User: The target is an ACB domain-containing protein from Basidiomycota.

Target sequence: MVNTKAQFDKAVAIVKGLPADGPIKPSQEDKLAFYAHYKQANEGDVSGPAPGVFDFVGKAKYNAWKKIAGLSKEDAQVKYVELLKQMLSKSDDESSKNYLAEIEAAGAQA

Starting minibinder: GEEEEYSEEEEEEEEIDREFAQQMREHVIEAVREARKNGISKEKVKKMFQESLEEMRGDEVFSKEAIKVVKRSFKRHMQ

Structure prediction before any mutation:
Amino acid sequence: MVNTKAQFDKAVAIVKGLPADGPIKPSQEDKLAFYAHYKQANEGDVSGPAPGVFDFVGKAKYNAWKKIAGLSKEDAQVKYVELLKQMLSKSDDESSKNYLAEIEAAGAQA
Amino acid sequence: GEEEEYSEEEEEEEEIDREFAQQMREHVIEAVREARKNGISKEKVKKMFQESLEEMRGDEVFSKEAIKVVKRSFKRHMQ
């Protein structure tokens, strides 16, 4: 009944389009989780060599992606959407309510 | 300046996930330890760290709280 791919595509667009000066502020954990689940959904399990010891950006990203290895692409899409819904539910502003409605509408479209 | 440092200390009351902060500290410790093992000068290590920090600042994935954890850990372990 729920179109997971459509919800995922909508969620990715929402996250990428969040205004830097807007009311919705992803936490450090949110940002890294969005990154990891996006990679898992599109590419599957983490691949390639581990980043070098001074590549803090790469190490944090690689570790986050590696932690969810084994998750199917569809399950990663579901988790990405769940993470966004959880983040949006913490805010009581109109933007968050509108984004939640957009996600629901996307899932209803077969 | 000292006033900016006091302001940043007030921002430290904003919590970051404890496990993530510890992971980042461990990455810094490992990097410093590896550099020492390979005979890399303190000056070069500081330059490499500054470059890594700038990459971190330019990446939307990392919050300023995460950057502060890394900066503090580096200062602590390079002394």

All structures and binding effects here are predictions, with no binder made or tested.

What happens with E34I, E60R and A66R in the binder?

Expert: The result is a large predicted loss. Originally, Glu34 in binder helix 2 rests against target Val53, while the binder's Glu60 and Ala66 graze target Lys31 and Gln28. The variant cannot be placed reliably on the target, so no new contacts explain the loss. The starting design remains the baseline.

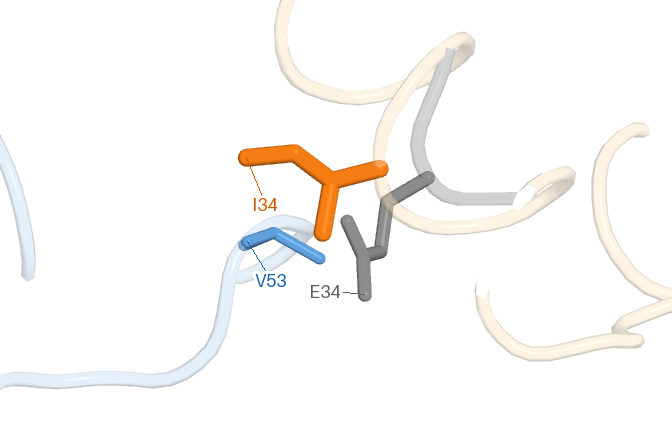
E34I is overlaid on the earlier pose near target Val53, with the old side chain gray, the new one orange and target residues blue. In every panel, a dashed line is a polar contact in that particular model; the discussion ignores those that don't recur across predictions.

User: What about D17W, Q23F and F62H?

Expert: Computed binding goes down sharply, and the binding position is again uncertain. In the baseline, binder Asp17 makes a backbone hydrogen bond to target Glu29, and binder Gln23 hardly reaches the target. The binder's loop residue Phe62 lies against target Val57, Ala60 and Lys61. Smaller, more polar histidine may suit that patch poorly, though its effect is not isolated.

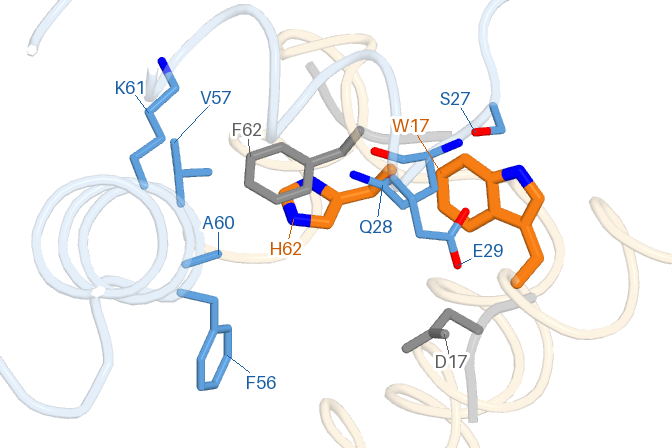
F62H and D17W are overlaid on the earlier pose near target Gln28, Glu29, Val57, Ala60 and Lys61.

User: How do Q23R and S63Y fare?

Expert: This variant ranks lower. Arg23 in binder helix 2 gains a salt bridge to target Glu29 and touches Leu32. However, tyrosine at binder loop position 63 gives up serine's hydrogen bonds to target Gln28, and the binder shifts. Those bonds may matter more than the new charge pair.

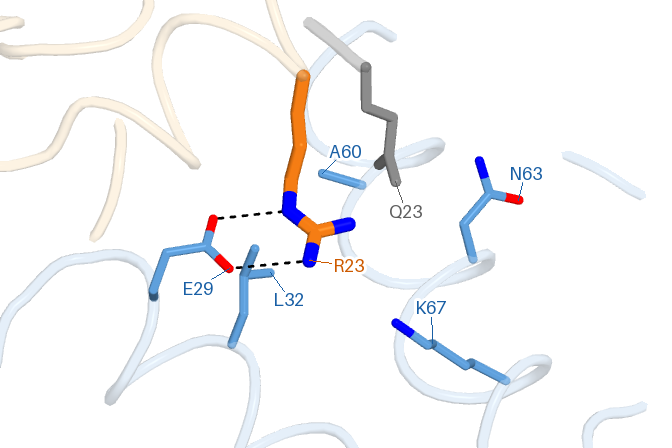
Q23R is shown with target Glu29, Leu32, Ala60, Asn63 and Lys67.

User: And E19Q with V70F?

Expert: The pair is predicted to boost binding and becomes the baseline. Binder Gln19 touches target Glu29, perhaps because it lacks glutamate's repelling charge. Phe70 in binder helix 4 meets target Phe56 as valine did, but offers a broader hydrophobic surface. Binder Glu34 and Ile40 also reach target Phe54, while binder Ile16 and Asp17 lose contacts.

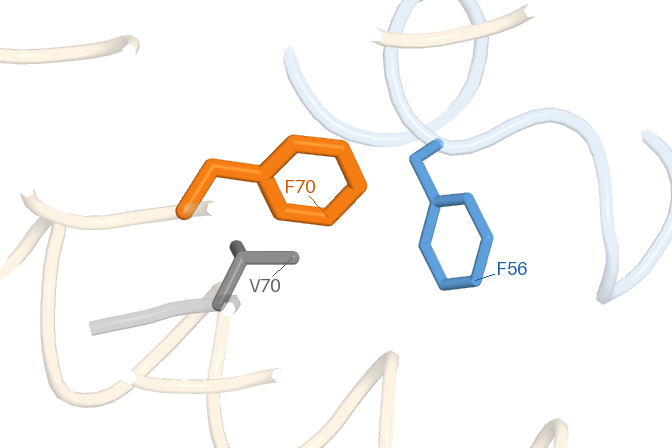
V70F is shown with target Phe56.

User: What do D17E, F20L and F62Y do?

Expert: They are predicted to diminish binding greatly, leaving no dependable model of the complex. Beforehand, binder Asp17 only skims target Gln28, but the binder's Phe20 and Phe62 both touch target Leu32 and between them cover Gln28, Val57, Ala60 and Lys61. Shrinking one side chain and adding a hydroxyl to the other may disturb that shared packing.

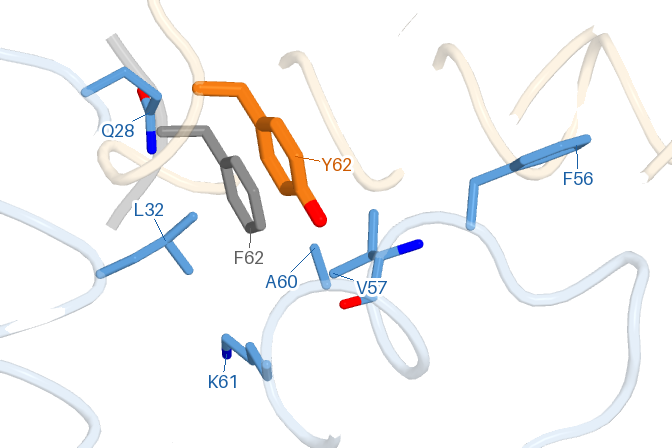
F62Y is overlaid on the earlier pose near target Leu32, Val57, Ala60 and Lys61.

User: What comes of H27Y, S52T and E60D?

Expert: Computed binding goes up, and all three carry forward. Tyr27 in binder helix 2 keeps histidine's contacts with target Phe56 and Lys59, and its longer reach adds Ala60 and a hydrogen bond to Asn63. Thr52 in binder helix 3 stays against target Phe56, while binder Asp60 gains a backbone hydrogen bond to target Lys31. Any of these could contribute.

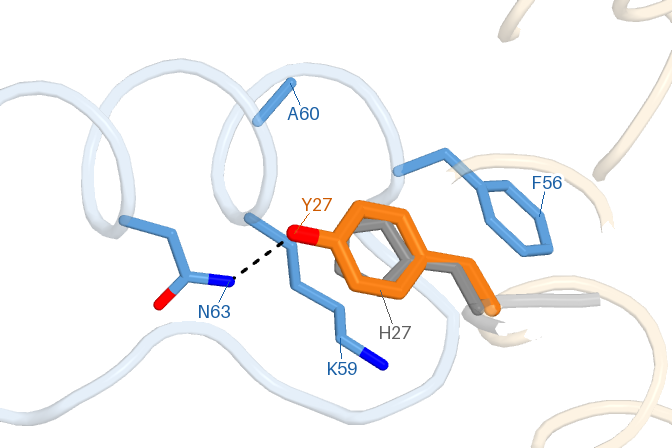
H27Y is shown with target Phe56, Lys59, Ala60 and Asn63.

User: How about F20M and V28A?

Expert: The variant ranks far lower and has no trustworthy placement. In the baseline, binder Phe20 covers target Gln28 and Leu32, while binder Val28 only brushes target Phe56. Both changes trim hydrophobic side chains in helix 2, which might loosen the interface or the binder's own core.

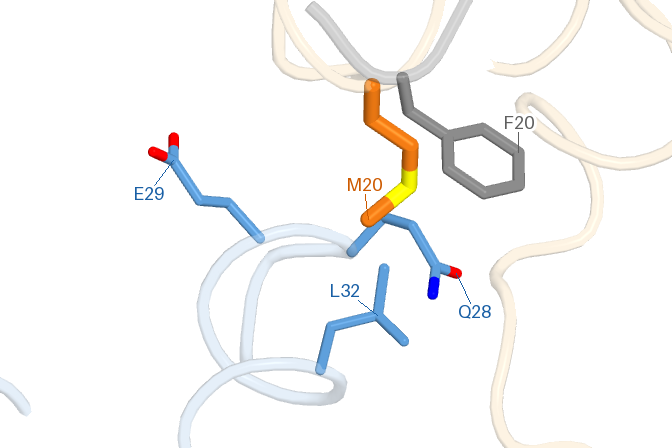
F20M is overlaid on the earlier pose near target Gln28, Glu29 and Leu32.

User: What is the effect of F49V and V61I?

Expert: They give a predicted loss. Binder position 49, in helix 3, has no lasting target contact either way. In the binder loop, Ile61 keeps valine's backbone hydrogen bond to target Gln28 and its contacts with Leu32 and Tyr35, but trades Lys61 for Lys31. Binder Phe62 also loses target Lys61, so the extra bulk may unsettle the loop.

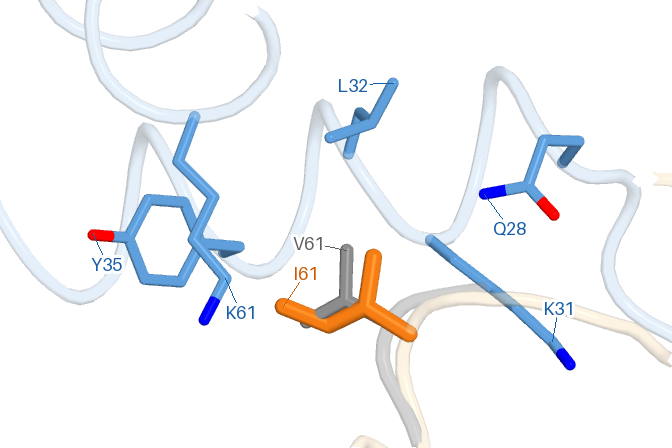
V61I is shown with target Gln28, Lys31, Leu32, Tyr35 and Lys61.

User: What about F20W, V28L and F62W?

Expert: Computed binding goes down. Binder Trp20 moves from target Gln28 and Leu32 to Ala60, and binder Trp62 spreads onto the vacated residues while keeping its old partners. Binder Leu28 now meets target Phe56 more fully. The larger side chains seem to rearrange the packing without improving the fit.

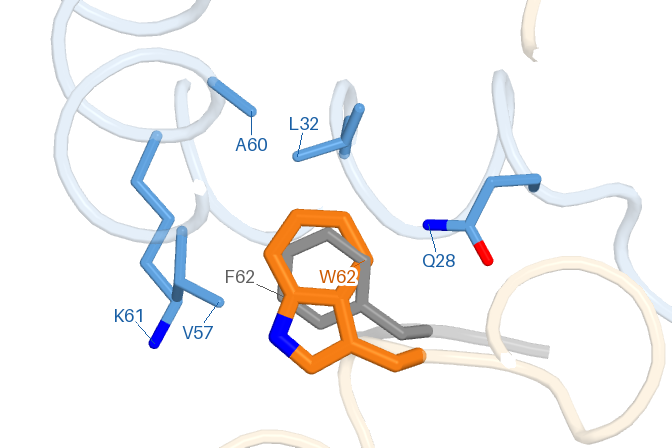
F62W is shown with target Gln28, Leu32, Val57, Ala60 and Lys61.

User: And I16V, T52G and F70A?

Expert: Together they bring a large predicted loss. Binder loop position 16 stays clear of the target. Binder Thr52 and Phe70 both pressed against target Phe56, but Gly52 scarcely reaches it and Ala70 loses it. Stripping cover from that ring is a likely cause, and glycine may also destabilize helix 3.

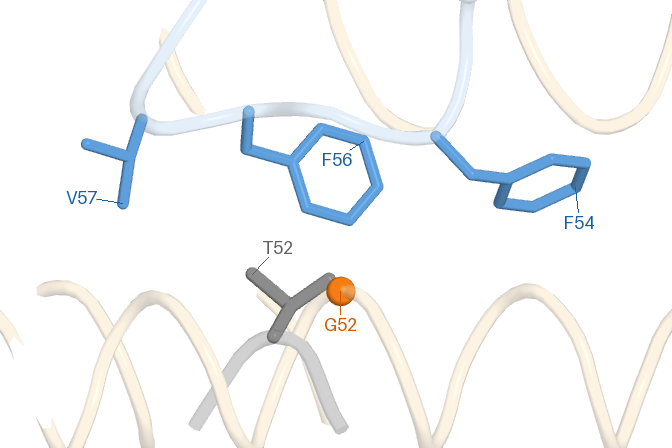
T52G is shown with target Phe54, Phe56 and Val57.

User: How do F20M, I29R and S73T compare?

Expert: They yield a predicted gain and form the new baseline. Flexible binder Met20 retains target Gln28 and Leu32 and adds Phe56, while binder positions 29 and 73 stay off the interface. Binder Met24 also reaches target Phe56, and binder Gln19 hydrogen-bonds to target Lys67, although binder Tyr27 loses its bond to target Asn63. F20M fared badly alongside V28A, so its value may depend on the accompanying residues.

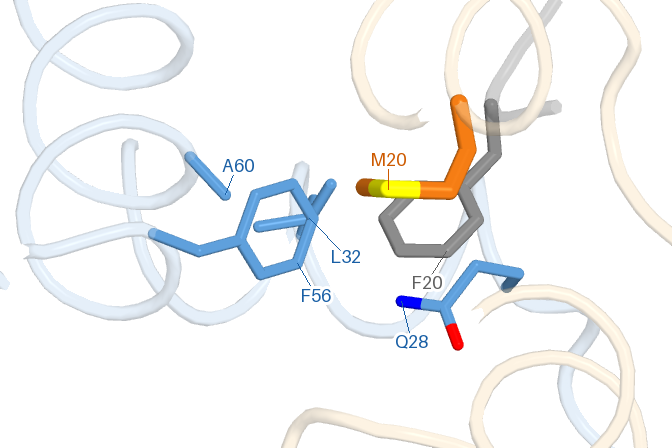
F20M is shown with target Gln28, Leu32, Phe56 and Ala60.

User: What happens with M20L and T52Y?

Expert: This variant ranks much lower. Binder Leu20 keeps only target Gln28, losing Leu32 and Phe56. Binder Tyr52 leaves target Phe56 for Phe54 and Asp55, and binder Met24 loses that ring too. Leucine may lack the reach, and tyrosine may be too bulky to sit where threonine does.

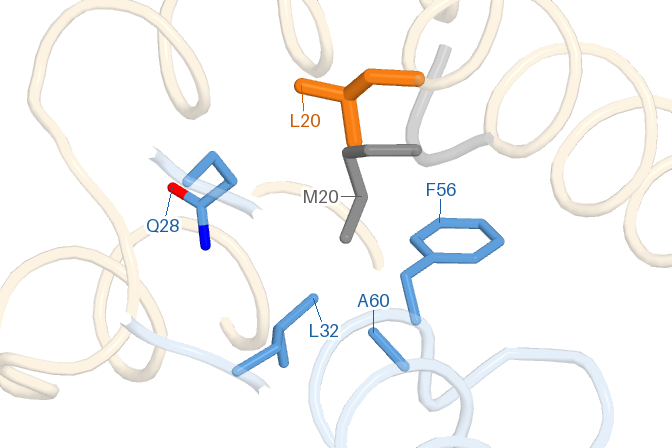
M20L is shown with target Gln28, Leu32, Phe56 and Ala60.

User: What about E55G, D59S and V61I?

Expert: These are predicted to diminish binding. Gly55 in binder helix 3 removes a negative charge near target Asp55 but nearly loses Val57. Binder Ser59 touches target Val57, at the cost of aspartate's salt bridge to target Lys61. Binder Ile61 loses target Tyr35 and the backbone hydrogen bond to Gln28. The loop's weakened anchoring plausibly outweighs any relief from repulsion.

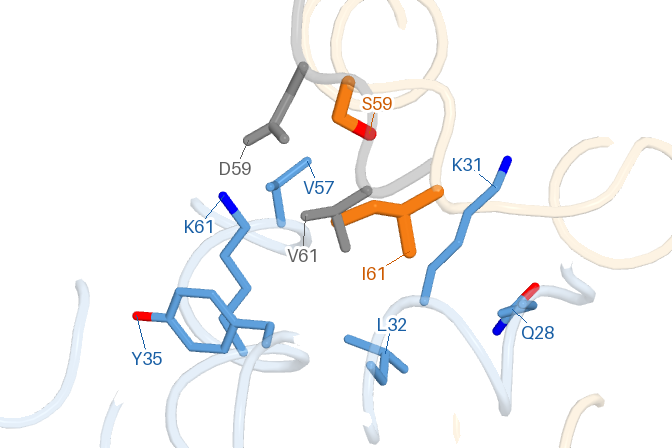
V61I and D59S are shown with target Gln28, Leu32, Tyr35, Val57 and Lys61.

User: How do D17E, E34K and F70L fare?

Expert: Computed binding goes down steeply. Binder Glu17 loses aspartate's contact with target Glu29, while binder Lys34 keeps glutamate's contacts with target Val53 and Phe54. Binder Leu70 only grazes target Phe56, suggesting that it replaces the aromatic ring poorly. Binder Met20 also slips off target Leu32.

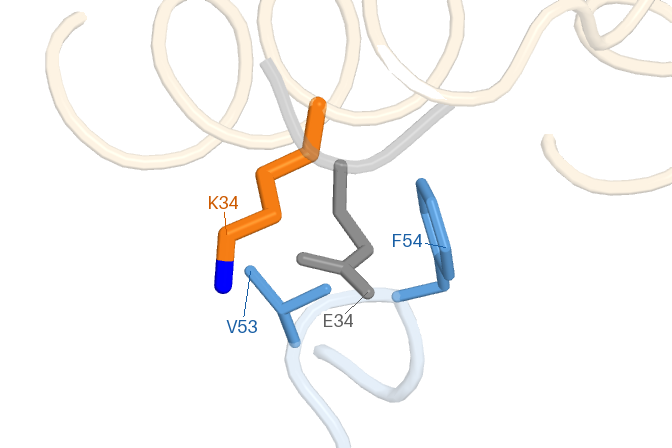
E34K is shown with target Val53 and Phe54.

User: And D17N, A31Y and A66P?

Expert: The predicted loss is large. Binder Asn17 leaves target Glu29, while binder Tyr31 and Pro66 keep the alanines' respective partners, target Phe54 and Gln28. Farther away, binder Met20 loses target Leu32 and Phe56. Tyrosine might crowd the interface, or proline might distort helix 4.

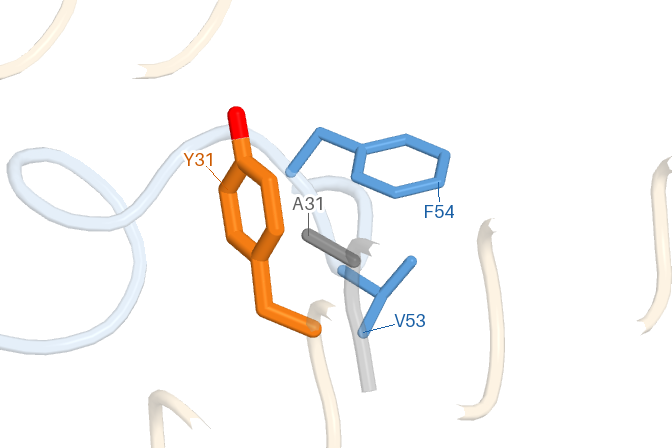
A31Y is shown with target Val53 and Phe54.

User: What do A31N and A66M do?

Expert: They are predicted to diminish binding substantially. Binder Asn31 still meets target Phe54, and binder Met66 adds target Phe56 to Gln28. Yet the salt bridge from binder Glu30 to target Lys59 disappears, as does binder Gln19's hydrogen bond to target Lys67. Larger residues may not fit at these alanine sites, though the two effects cannot be separated.

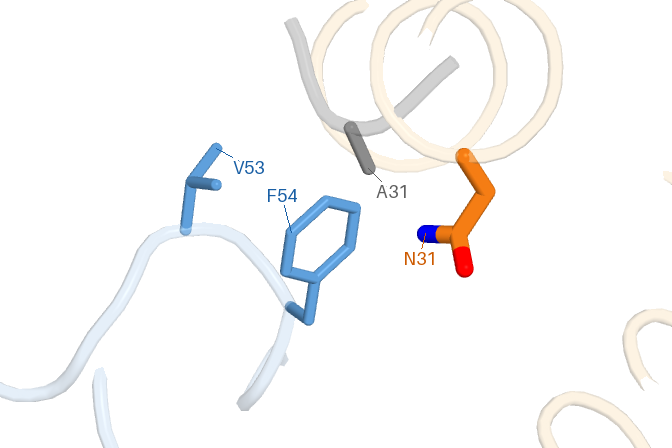
A31N is shown with target Val53 and Phe54.

User: What about A35L, T52E and E55K?

Expert: Computed binding is about unchanged, so the baseline stays. Binder Leu35 touches target Phe54 as alanine did. Binder Lys55 turns a like-charge pairing with target Asp55 into a salt bridge. Binder Glu52 hydrogen-bonds to the backbone of target Phe56 and Val57, but brings its own negative charge near Asp55. Binder Glu34 and Ile40 each lose a contact, so gains and costs may cancel.

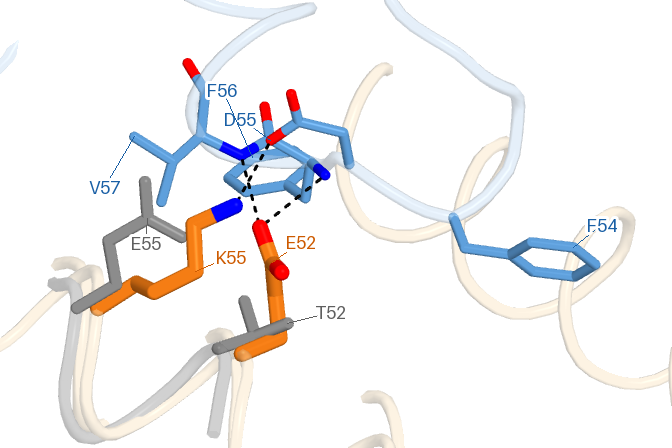
T52E and E55K are shown with target Phe54, Asp55, Phe56 and Val57.

User: Which design ranks highest overall?

Expert: It is the one carrying E19Q, F20M, H27Y, I29R, S52T, E60D, V70F and S73T. It ranks far above the start, with a confidently predicted interface.

Final sequence: GEEEEYSEEEEEEEEIDRQMAQQMREYVREAVREARKNGISKEKVKKMFQETLEEMRGDDVFSKEAIKVFKRTFKRHMQ

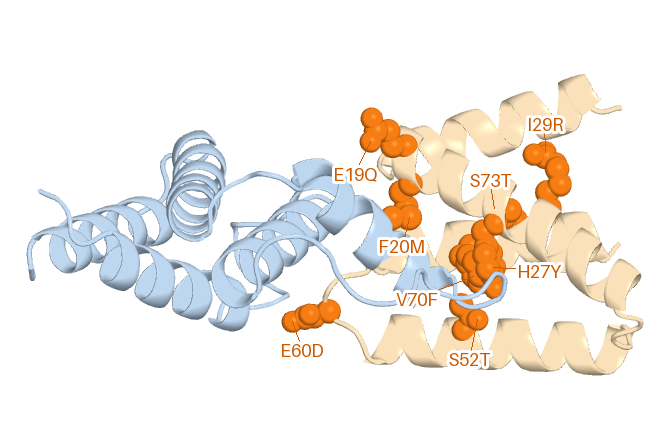
The final complex shows the target in pale blue, the binder in pale orange and the changed side chains as orange spheres.

User: What does this target want from a binder?

Expert: The predictions favor close, largely hydrophobic cover for target Phe54 and Phe56. The binder surrounds Phe56 with flexible Met20, Met24 and Met56, aromatic Tyr27 and Phe70, and compact Thr52. It meets Phe54 with small Ala31 and Ala35, along with Tyr27, Glu34, Ile40 and Met48.

They also favor a snug binder loop, with Val61 against target Leu32 and Tyr35, and Phe62 against target Val57 and Ala60. Polar anchors include binder Asp59 to target Lys61, binder Ser63 to target Gln28, and binder Glu30 to target Lys59.

Because changes came in groups, the warnings are tentative. The predictions disfavor enlarging binder Ala31, Ala66, Val61 or Ser63, shrinking Phe70, and replacing Asp17 or Phe62. They also argue against leucine at binder position 20 and glycine or tyrosine at 52. Extra bulk or a new salt bridge offers little predicted benefit when existing contacts are lost in exchange.